Scientist: A serine sits in a loop between two strands of our target, prefoldin subunit alpha from Methanosarcinaceae.

The target sequence is: MAISEQEARQLVAEYQEYQRNVEALSGQLEMVRNTLTGCDSSISTITALKEAAASKTSESVIPVGSGCFVHAEIRDFSKVIVNIGSGANVEKNVDDALSFLTERKGKLEKMIQELNESLAQILQRMREIESQLN

The starting minibinder is: MSKKEKKKKLEKALEKIKKALEKAEKRNGNTVDGNVILSDINDAKEFYAALLAALDAHEDLDSDNPILKNELKLAADGIRDHLESKA

Co-folded model of the target and the binder:
């Protein structure tokens, strides 16, 4: 039996709302993935600093973006300035920095999982609405 | 408290975070990537108190924002460890 004009308008309105939710979730997912990539890069770099301190090597190559690097001599391998979010940085020793970043990575990974699950549910509902309208 | 009043409480708490950072920036002037370095312990304590207020205000809202909640919580954890190491 064909759906009524009023039922069709309600389904189109729901579909459009889901579209906006998909766009919002996709944007949030992209931001969280970018933050996770930065977090992984920081963990890798700080781990390398810890290893360099153990070997007493002070020379380093520091990435500055877009595949560009600078030669640097690291003055202090024992402490790093860490972005803790909400507009702030704090100085932490290497072990505290790694602990903080590892915890952040775990929370970001869980957030990505939850966002992907939400996105999948909405996309499935949108497919169901498309089927009902056709 | 109404949903409108709860949202205003959260916005006020978030503004306190901004003001704490502006005060800290005026004190030392140092930033990295546009973010303030919290080197003074009293500035760090003020920032921490503002984060806790924002978390409390966020919990009072029915509309959950898990990204904002997690960001505030991680910042609070990150600064708390810093405050403890400086004591």
């Amino acid at each position: 039996m064909a759906i009524s004009e009023q039922e069709a308008r309600q389904l189109v309105a729901e579909y459009q709302e889901y579209q906006r939710n998909v766009e919002a979730l996709s944007g949030q997912l992209e931001m969280v993935r970018n933050t996770l990539t930065g977090c992984d890069s920081s963990i890798s770099t700080i781990t390398a600093l810890k290893e360099a301190a153990a070997s007493k090597t002070s020379e380093s190559v520091i990435p500055v973006g877009s595949g560009c690097f600078v030669h640097a001599e690291i003055r202090d391998f024992s402490k790093v300035i860490v972005n803790i979010g909400s507009g702030a940085n704090v100085e932490k020793n290497v072990d505290d920095a790694l602990s903080f970043l590892t915890e952040r990575k775990g929370k970001l990974e869980k957030m990505i999982q939850e966002l992907n699950e939400s996105l999948a549910q909405i996309l499935q509902r949108m497919r169901e609405i498309e089927s009902q309208l056709n | 408290m109404s949903k409108k009043e709860k949202k205003k409480k959260l916005e006020k708490a978030l503004e306190k975070i901004k003001k704490a950072l502006e005060k800290a920036e005026k004190r030392n002037g140092n930033t990295v990537d546009g973010n303030v370095i919290l080197s003074d312990i009293n500035d760090a304590k003020e920032f921490y108190a503002a984060l806790l207020a924002a978390l409390d205000a966020h919990e009072d809202l029915d509309s959950d924002n898990p990204i904002l909640k997690n960001e505030l919580k991680l910042a609070a954890d990150g600064i708390r460890d810093h405050l403890e190491s400086k004591a």

How does the binder meet that serine?

Colleague: Its Phe47 and Glu71 contact target Ser86, while its second strand pairs with the backbone of target Gly87 and Asn89. Its third helix reaches the target's helices. All structures here are modeled, and the binding effects estimated from them have not been tested experimentally.

Scientist: The first round swaps Ile17 to Glu in helix 1, with Ile67 to Glu, Glu71 to Asn and Leu74 to Gln in helix 3. What happens?

Colleague: Predicted binding is weaker, so the starting design remains our baseline. Gln74 gains a hydrogen bond to target Arg104, but position 67 loses its packing against target Gln28 and Met111, and position 71 its bond to the Ser86 backbone. Those losses may outweigh the gain, though no swap is isolated.

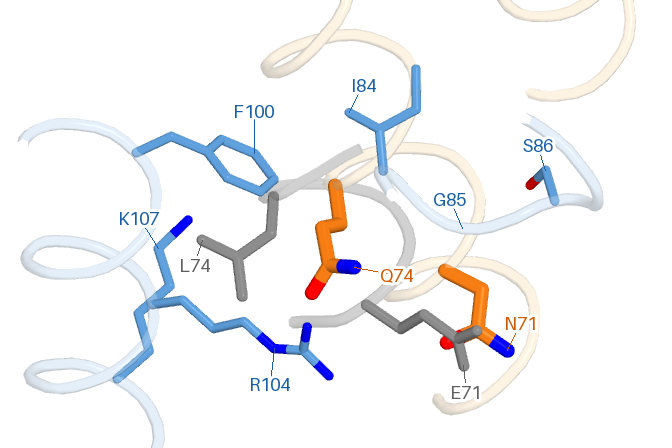
Leu74 to Gln and Glu71 to Asn, old side chains gray and new ones orange, with target Ser86, Phe100 and Arg104 in blue. In every panel, a dashed line is a polar contact in that particular model; a bond that most other predictions lack is treated as absent in the text.

Scientist: What about Ile67 to Ala with Asn70 to Leu, both in helix 3?

Colleague: The pair scores above the baseline and replaces it. Ala67 rests on target Met31 instead of Gln28 and Met111, while Leu70 keeps asparagine's contact with target Met111. Leucine plausibly suits this oily surface better, although either swap could be responsible.

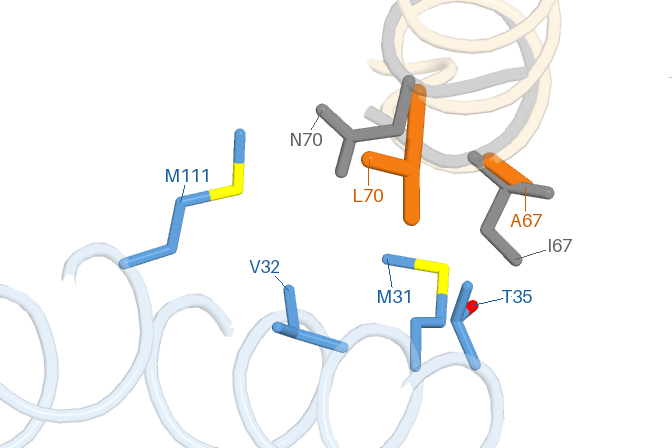
Ile67 to Ala and Asn70 to Leu near target Met31 and Met111, with the old binder overlaid on the new pose.

Scientist: And Leu21 to Phe, Phe47 to Trp, Ala67 to Gln and Ile79 to Thr, across the three helices?

Colleague: That is expected to be a much weaker binder. Leu21 lies against target Gly87 and Ala88, whereas Phe21 only grazes Gly87. Gln67 loosens the contact with target Met31. Trp47 and Thr79 both pack against the target, so poorer fit at 21 and 67 is one possible cause.

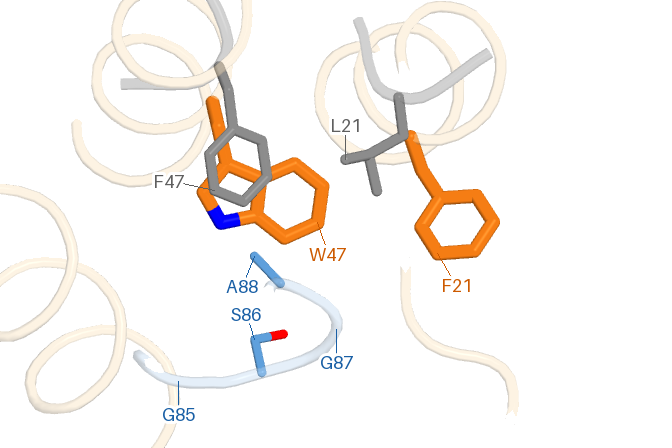
Phe47 to Trp and Leu21 to Phe beside target Ser86, Gly87 and Ala88.

Scientist: How does Leu72 to Ser fare alone?

Colleague: It scores below the baseline. Either residue only brushes target Ser86, so the contacts don't explain it. Serine may support helix 3 less well.

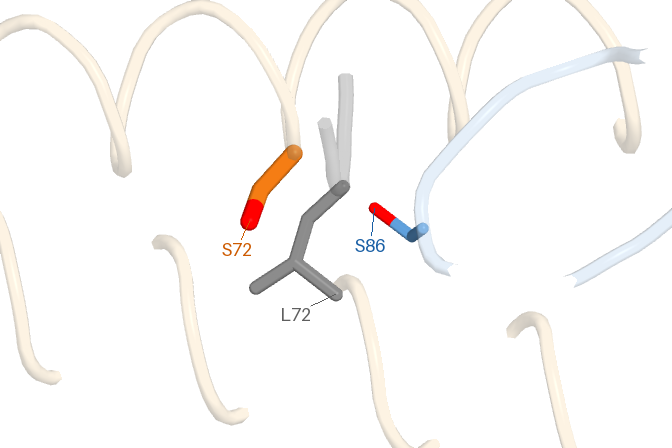
Leu72 to Ser near target Ser86.

Scientist: Further along that helix, what does Ala75 to Ile do?

Colleague: It is expected to reduce affinity sharply. Alanine nestles against target Ile84 and Gly85. Isoleucine also reaches Ser86, but binder Leu38 loses target Ala88, and binder Phe47 loses Ser86. The extra bulk seems to push neighboring contacts apart.

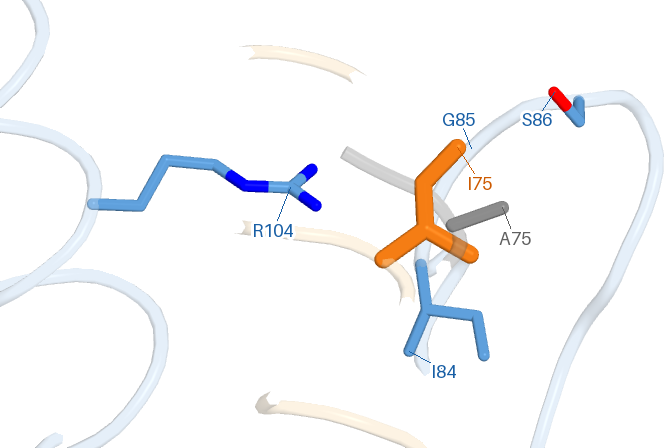
Ala75 to Ile beside target Ile84, Gly85 and Ser86.

Scientist: Suppose Leu38 to Ala, in a loop, comes with Glu71 to Leu?

Colleague: Predicted binding is weaker. Ala38 retains the backbone hydrogen bond with target Asn89 but gives up packing on Ala88. Leu71 trades a glancing contact with target Ser86 for Met31 and Thr35. That new packing apparently does not offset the losses, which include binder Asp77's salt bridge to target Lys107.

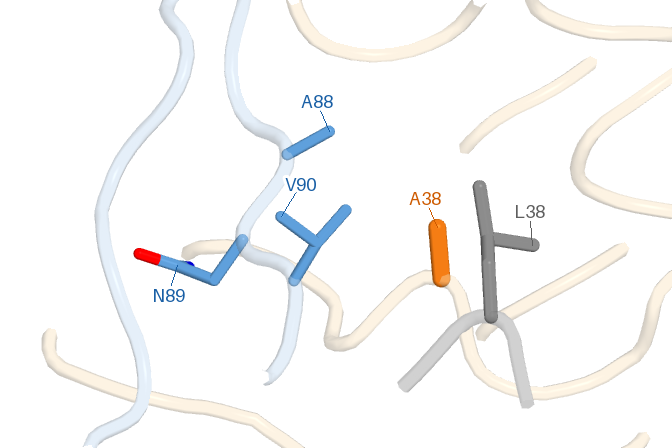
Leu38 to Ala beside target Ala88, Asn89 and Val90.

Scientist: What comes of Arg80 to Leu in helix 3?

Colleague: It scores about level with the baseline, so arginine stays. Arg80 lies near the similarly positive target Lys107, while leucine makes no lasting contact. Any repulsion there seems to cost little.

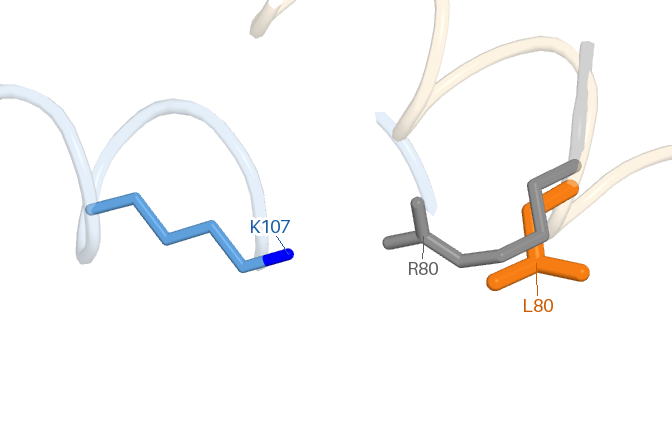
Arg80 to Leu near target Lys107.

Scientist: And Ala75 to Thr with Asp81 to Ile, in the same helix?

Colleague: This round scores far below the baseline. The binder cannot be placed reliably, so its new contacts are unknown. Threonine may crowd target Ile84 and Gly85, and isoleucine cannot reproduce Asp81's salt bridge to target Lys92.

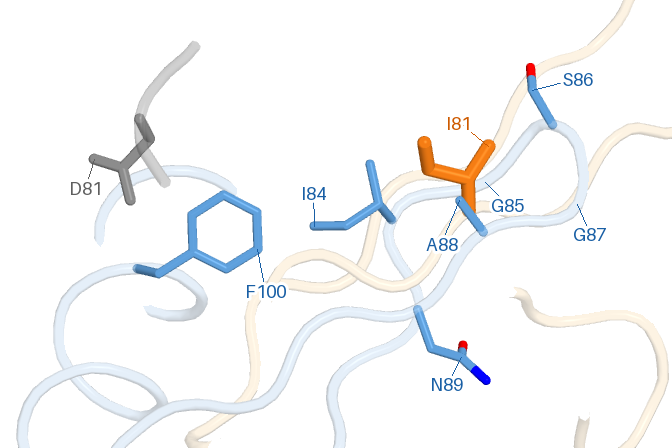
Asp81 to Ile with target Ile84 through Asn89 and Phe100, the variant overlaid on the earlier design's pose.

Scientist: How about Val36 to Glu in strand 2, plus Ala75 to Met?

Colleague: Predicted binding is much weaker. Glu36 preserves the backbone pairing with target Gly87 and Asn89. Met75 shifts from target Ile84 toward Ser86, while binder Leu21, Leu38 and Phe47 each lose packing around that loop. This resembles the isoleucine result and suggests crowding, though Glu36 may contribute.

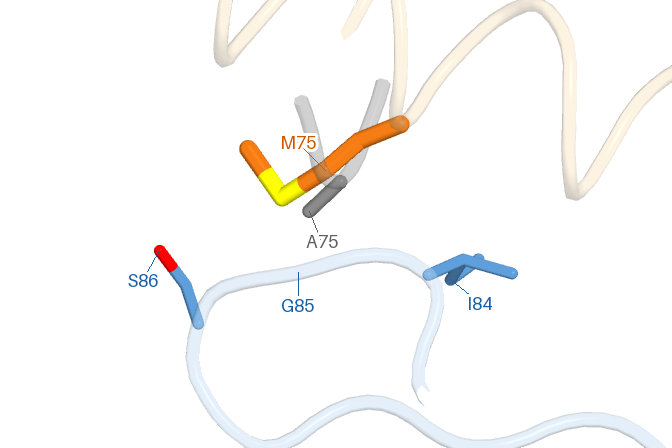
Ala75 to Met beside target Ile84, Gly85 and Ser86.

Scientist: What if Val32 to Ile in strand 1 joins Leu70 to Thr, Leu72 to Ala and Ala75 to Arg?

Colleague: The combination is expected to reduce affinity greatly, and it yields no dependable placement. In the baseline, Val32 meets target Ile81 and Leu70 meets target Met111. A long, charged arginine probably fits poorly in Ala75's tight space, but the swaps cannot be separated.

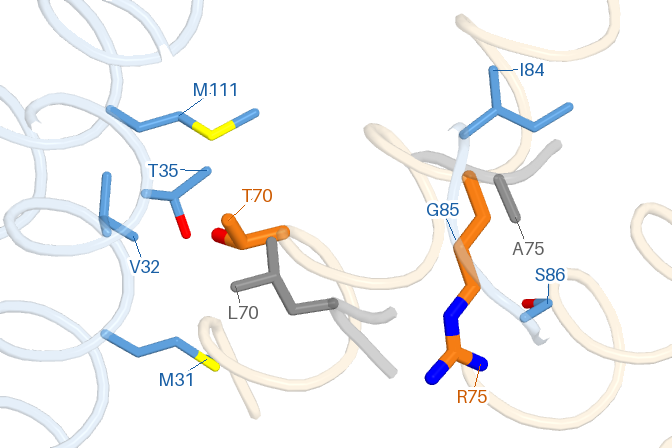
Ala75 to Arg and Leu70 to Thr with target Met31, Ile84, Gly85 and Met111.

Scientist: What does Glu71 to Asp do by itself?

Colleague: It is expected to enhance affinity, and it joins Ala67 and Leu70 in the baseline. Where glutamate only skims target Ser86, aspartate packs against it and hydrogen-bonds to both its backbone and side chain. Binder Ala75 also gains a backbone bond with target Ile84. Being one carbon shorter seems to put the carboxylate where the loop can engage it.

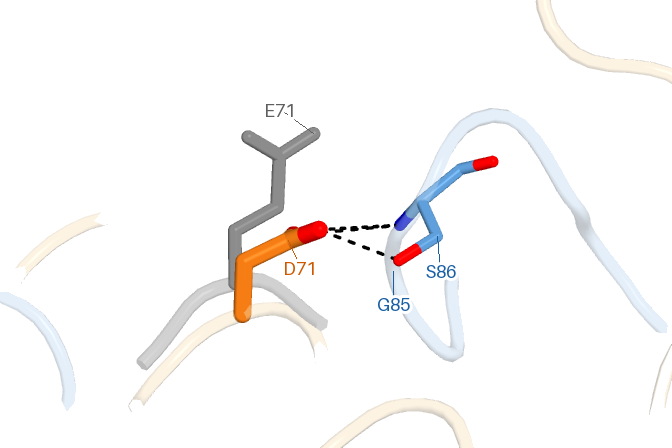
Glu71 to Asp beside target Gly85 and Ser86.

Scientist: And Ile37 to Thr, in strand 2?

Colleague: Predicted binding is essentially unchanged, and the baseline stands. Threonine sits closer against target Asn89, and binder Asn35 gains a hydrogen bond there, but binder Val32 loses target Ile81. These changes may cancel.

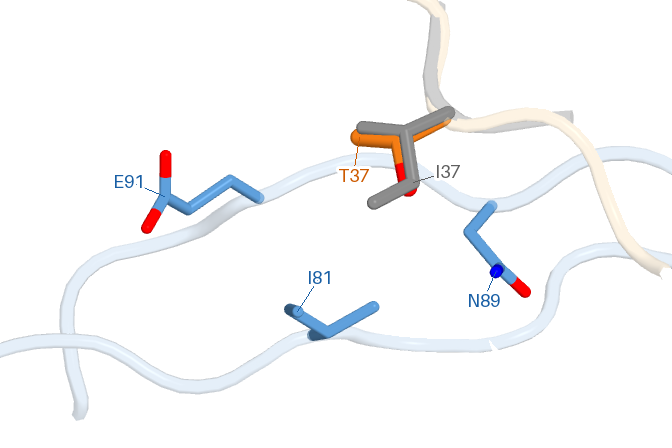
Ile37 to Thr near target Ile81, Asn89 and Glu91.

Scientist: Back in helix 3, what about Asp71 to Asn with Leu74 to His?

Colleague: That is expected to be a far weaker binder. Asn71 loses the hydrogen bonds to target Ser86. His74 still bonds to target Arg104 but loses packing on Leu108. A neutral amide may be a poor substitute for the carboxylate, though histidine could share the blame.

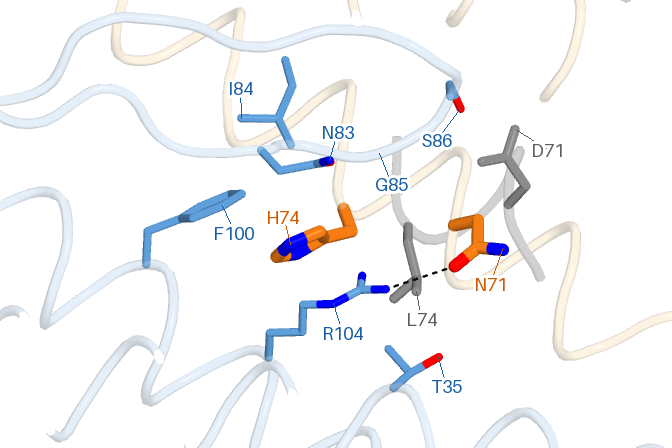
Leu74 to His and Asp71 to Asn near target Ile84, Ser86 and Arg104.

Scientist: How does Leu55 to Ile fare in helix 2?

Colleague: It scores below the baseline. Neither residue consistently touches the target, so the interface offers no explanation. Isoleucine's branching near the backbone might suit the binder's helix less well.

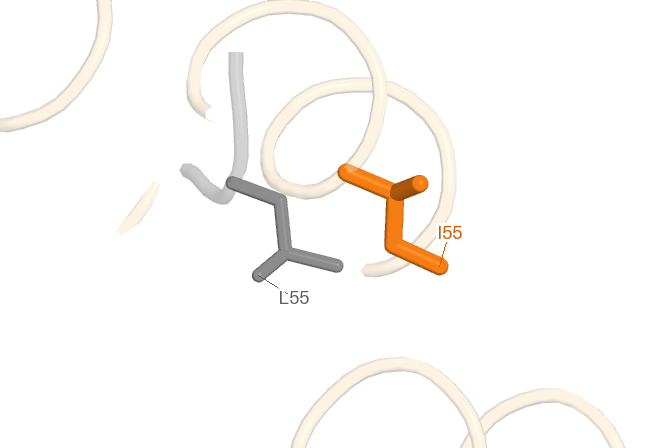
Leu55 to Ile, with no target residue close enough to show.

Scientist: What about Ile17 to Val and Ile37 to Thr, with Pro66 to Ser and Lys73 to Leu in helix 3?

Colleague: Predicted binding is stronger, and all four enter the baseline. Ser66 keeps proline's packing on target Gln28 and adds a hydrogen bond, while Thr37 again settles against target Asn89. Val17 only grazes the target, as isoleucine does, and neither residue at 73 engages it. The Gln28 bond is a tempting explanation, but this round doesn't isolate it.

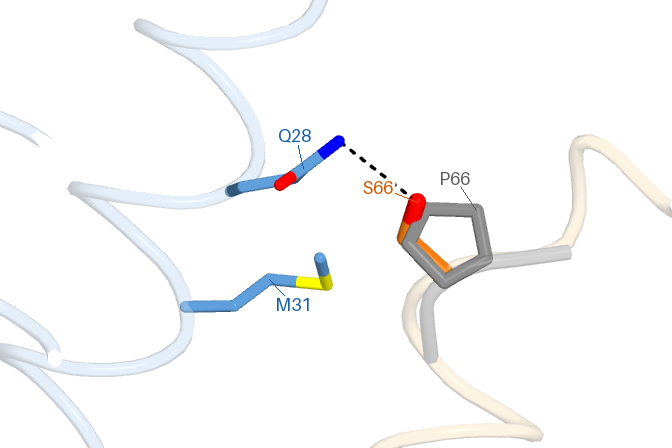
Pro66 to Ser beside target Gln28 and Met31.

Scientist: And Ser66 to Ala with Asp81 to Glu?

Colleague: The pair scores about the same and is not kept. Ala66 touches target Gln28 without the hydrogen bond. Glu81 retains the contacts with target Lys92 and Phe100 while avoiding the like-charged Glu103. Either the Gln28 bond matters little, or its loss is offset.

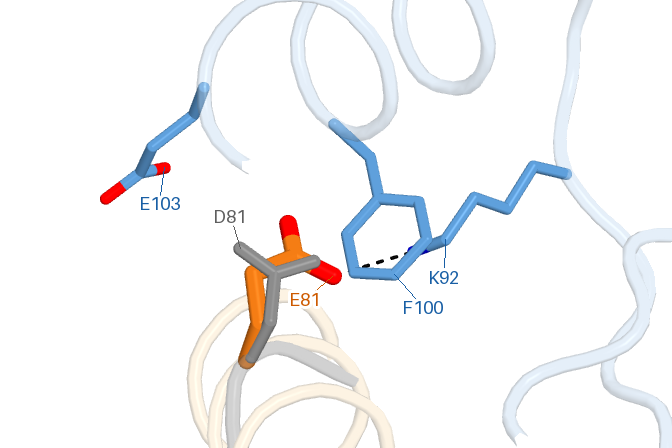
Asp81 to Glu near target Lys92, Phe100 and Glu103.

Scientist: Which design comes out best overall?

Colleague: The one carrying Val17, Thr37, Ser66, Ala67, Leu70, Asp71 and Leu73. It is expected to be a much stronger binder than the start, and its interface is modeled with confidence.

Its sequence is: MSKKEKKKKLEKALEKVKKALEKAEKRNGNTVDGNVTLSDINDAKEFYAALLAALDAHEDLDSDNSALKLDLLLAADGIRDHLESKA

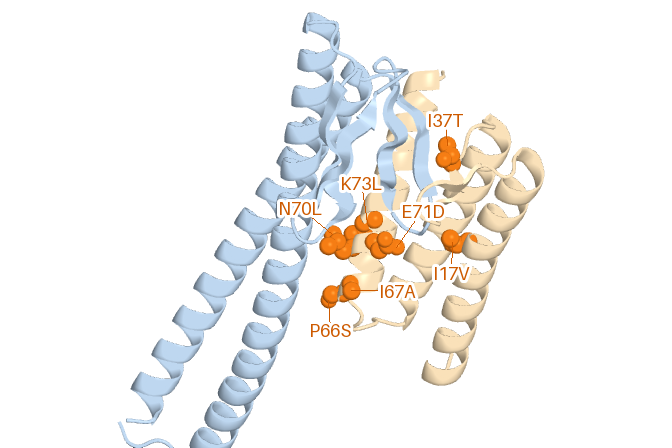
The final complex, target pale blue and binder pale orange, with side chains that differ from the start as orange spheres.

Scientist: So what does this target want from a binder?

Colleague: The predictions favor a close fit around its Ser86 loop: aspartate at binder position 71 for hydrogen bonds, a small alanine at 75, and hydrophobic Leu21, Leu38 and Phe47 alongside. Binder positions 36 and 38 supply backbone pairing with target Asn89.

Toward the target's helices, the favored design combines small Ala67 with nonpolar Leu70, which ends up against target Met31 and Val32. It keeps Leu74 against target Arg104 and an acid at 81 for target Lys92. The predictions argue against serine at 72 and isoleucine at 55, despite their scant or absent target contact, and most consistently against enlarging Ala75.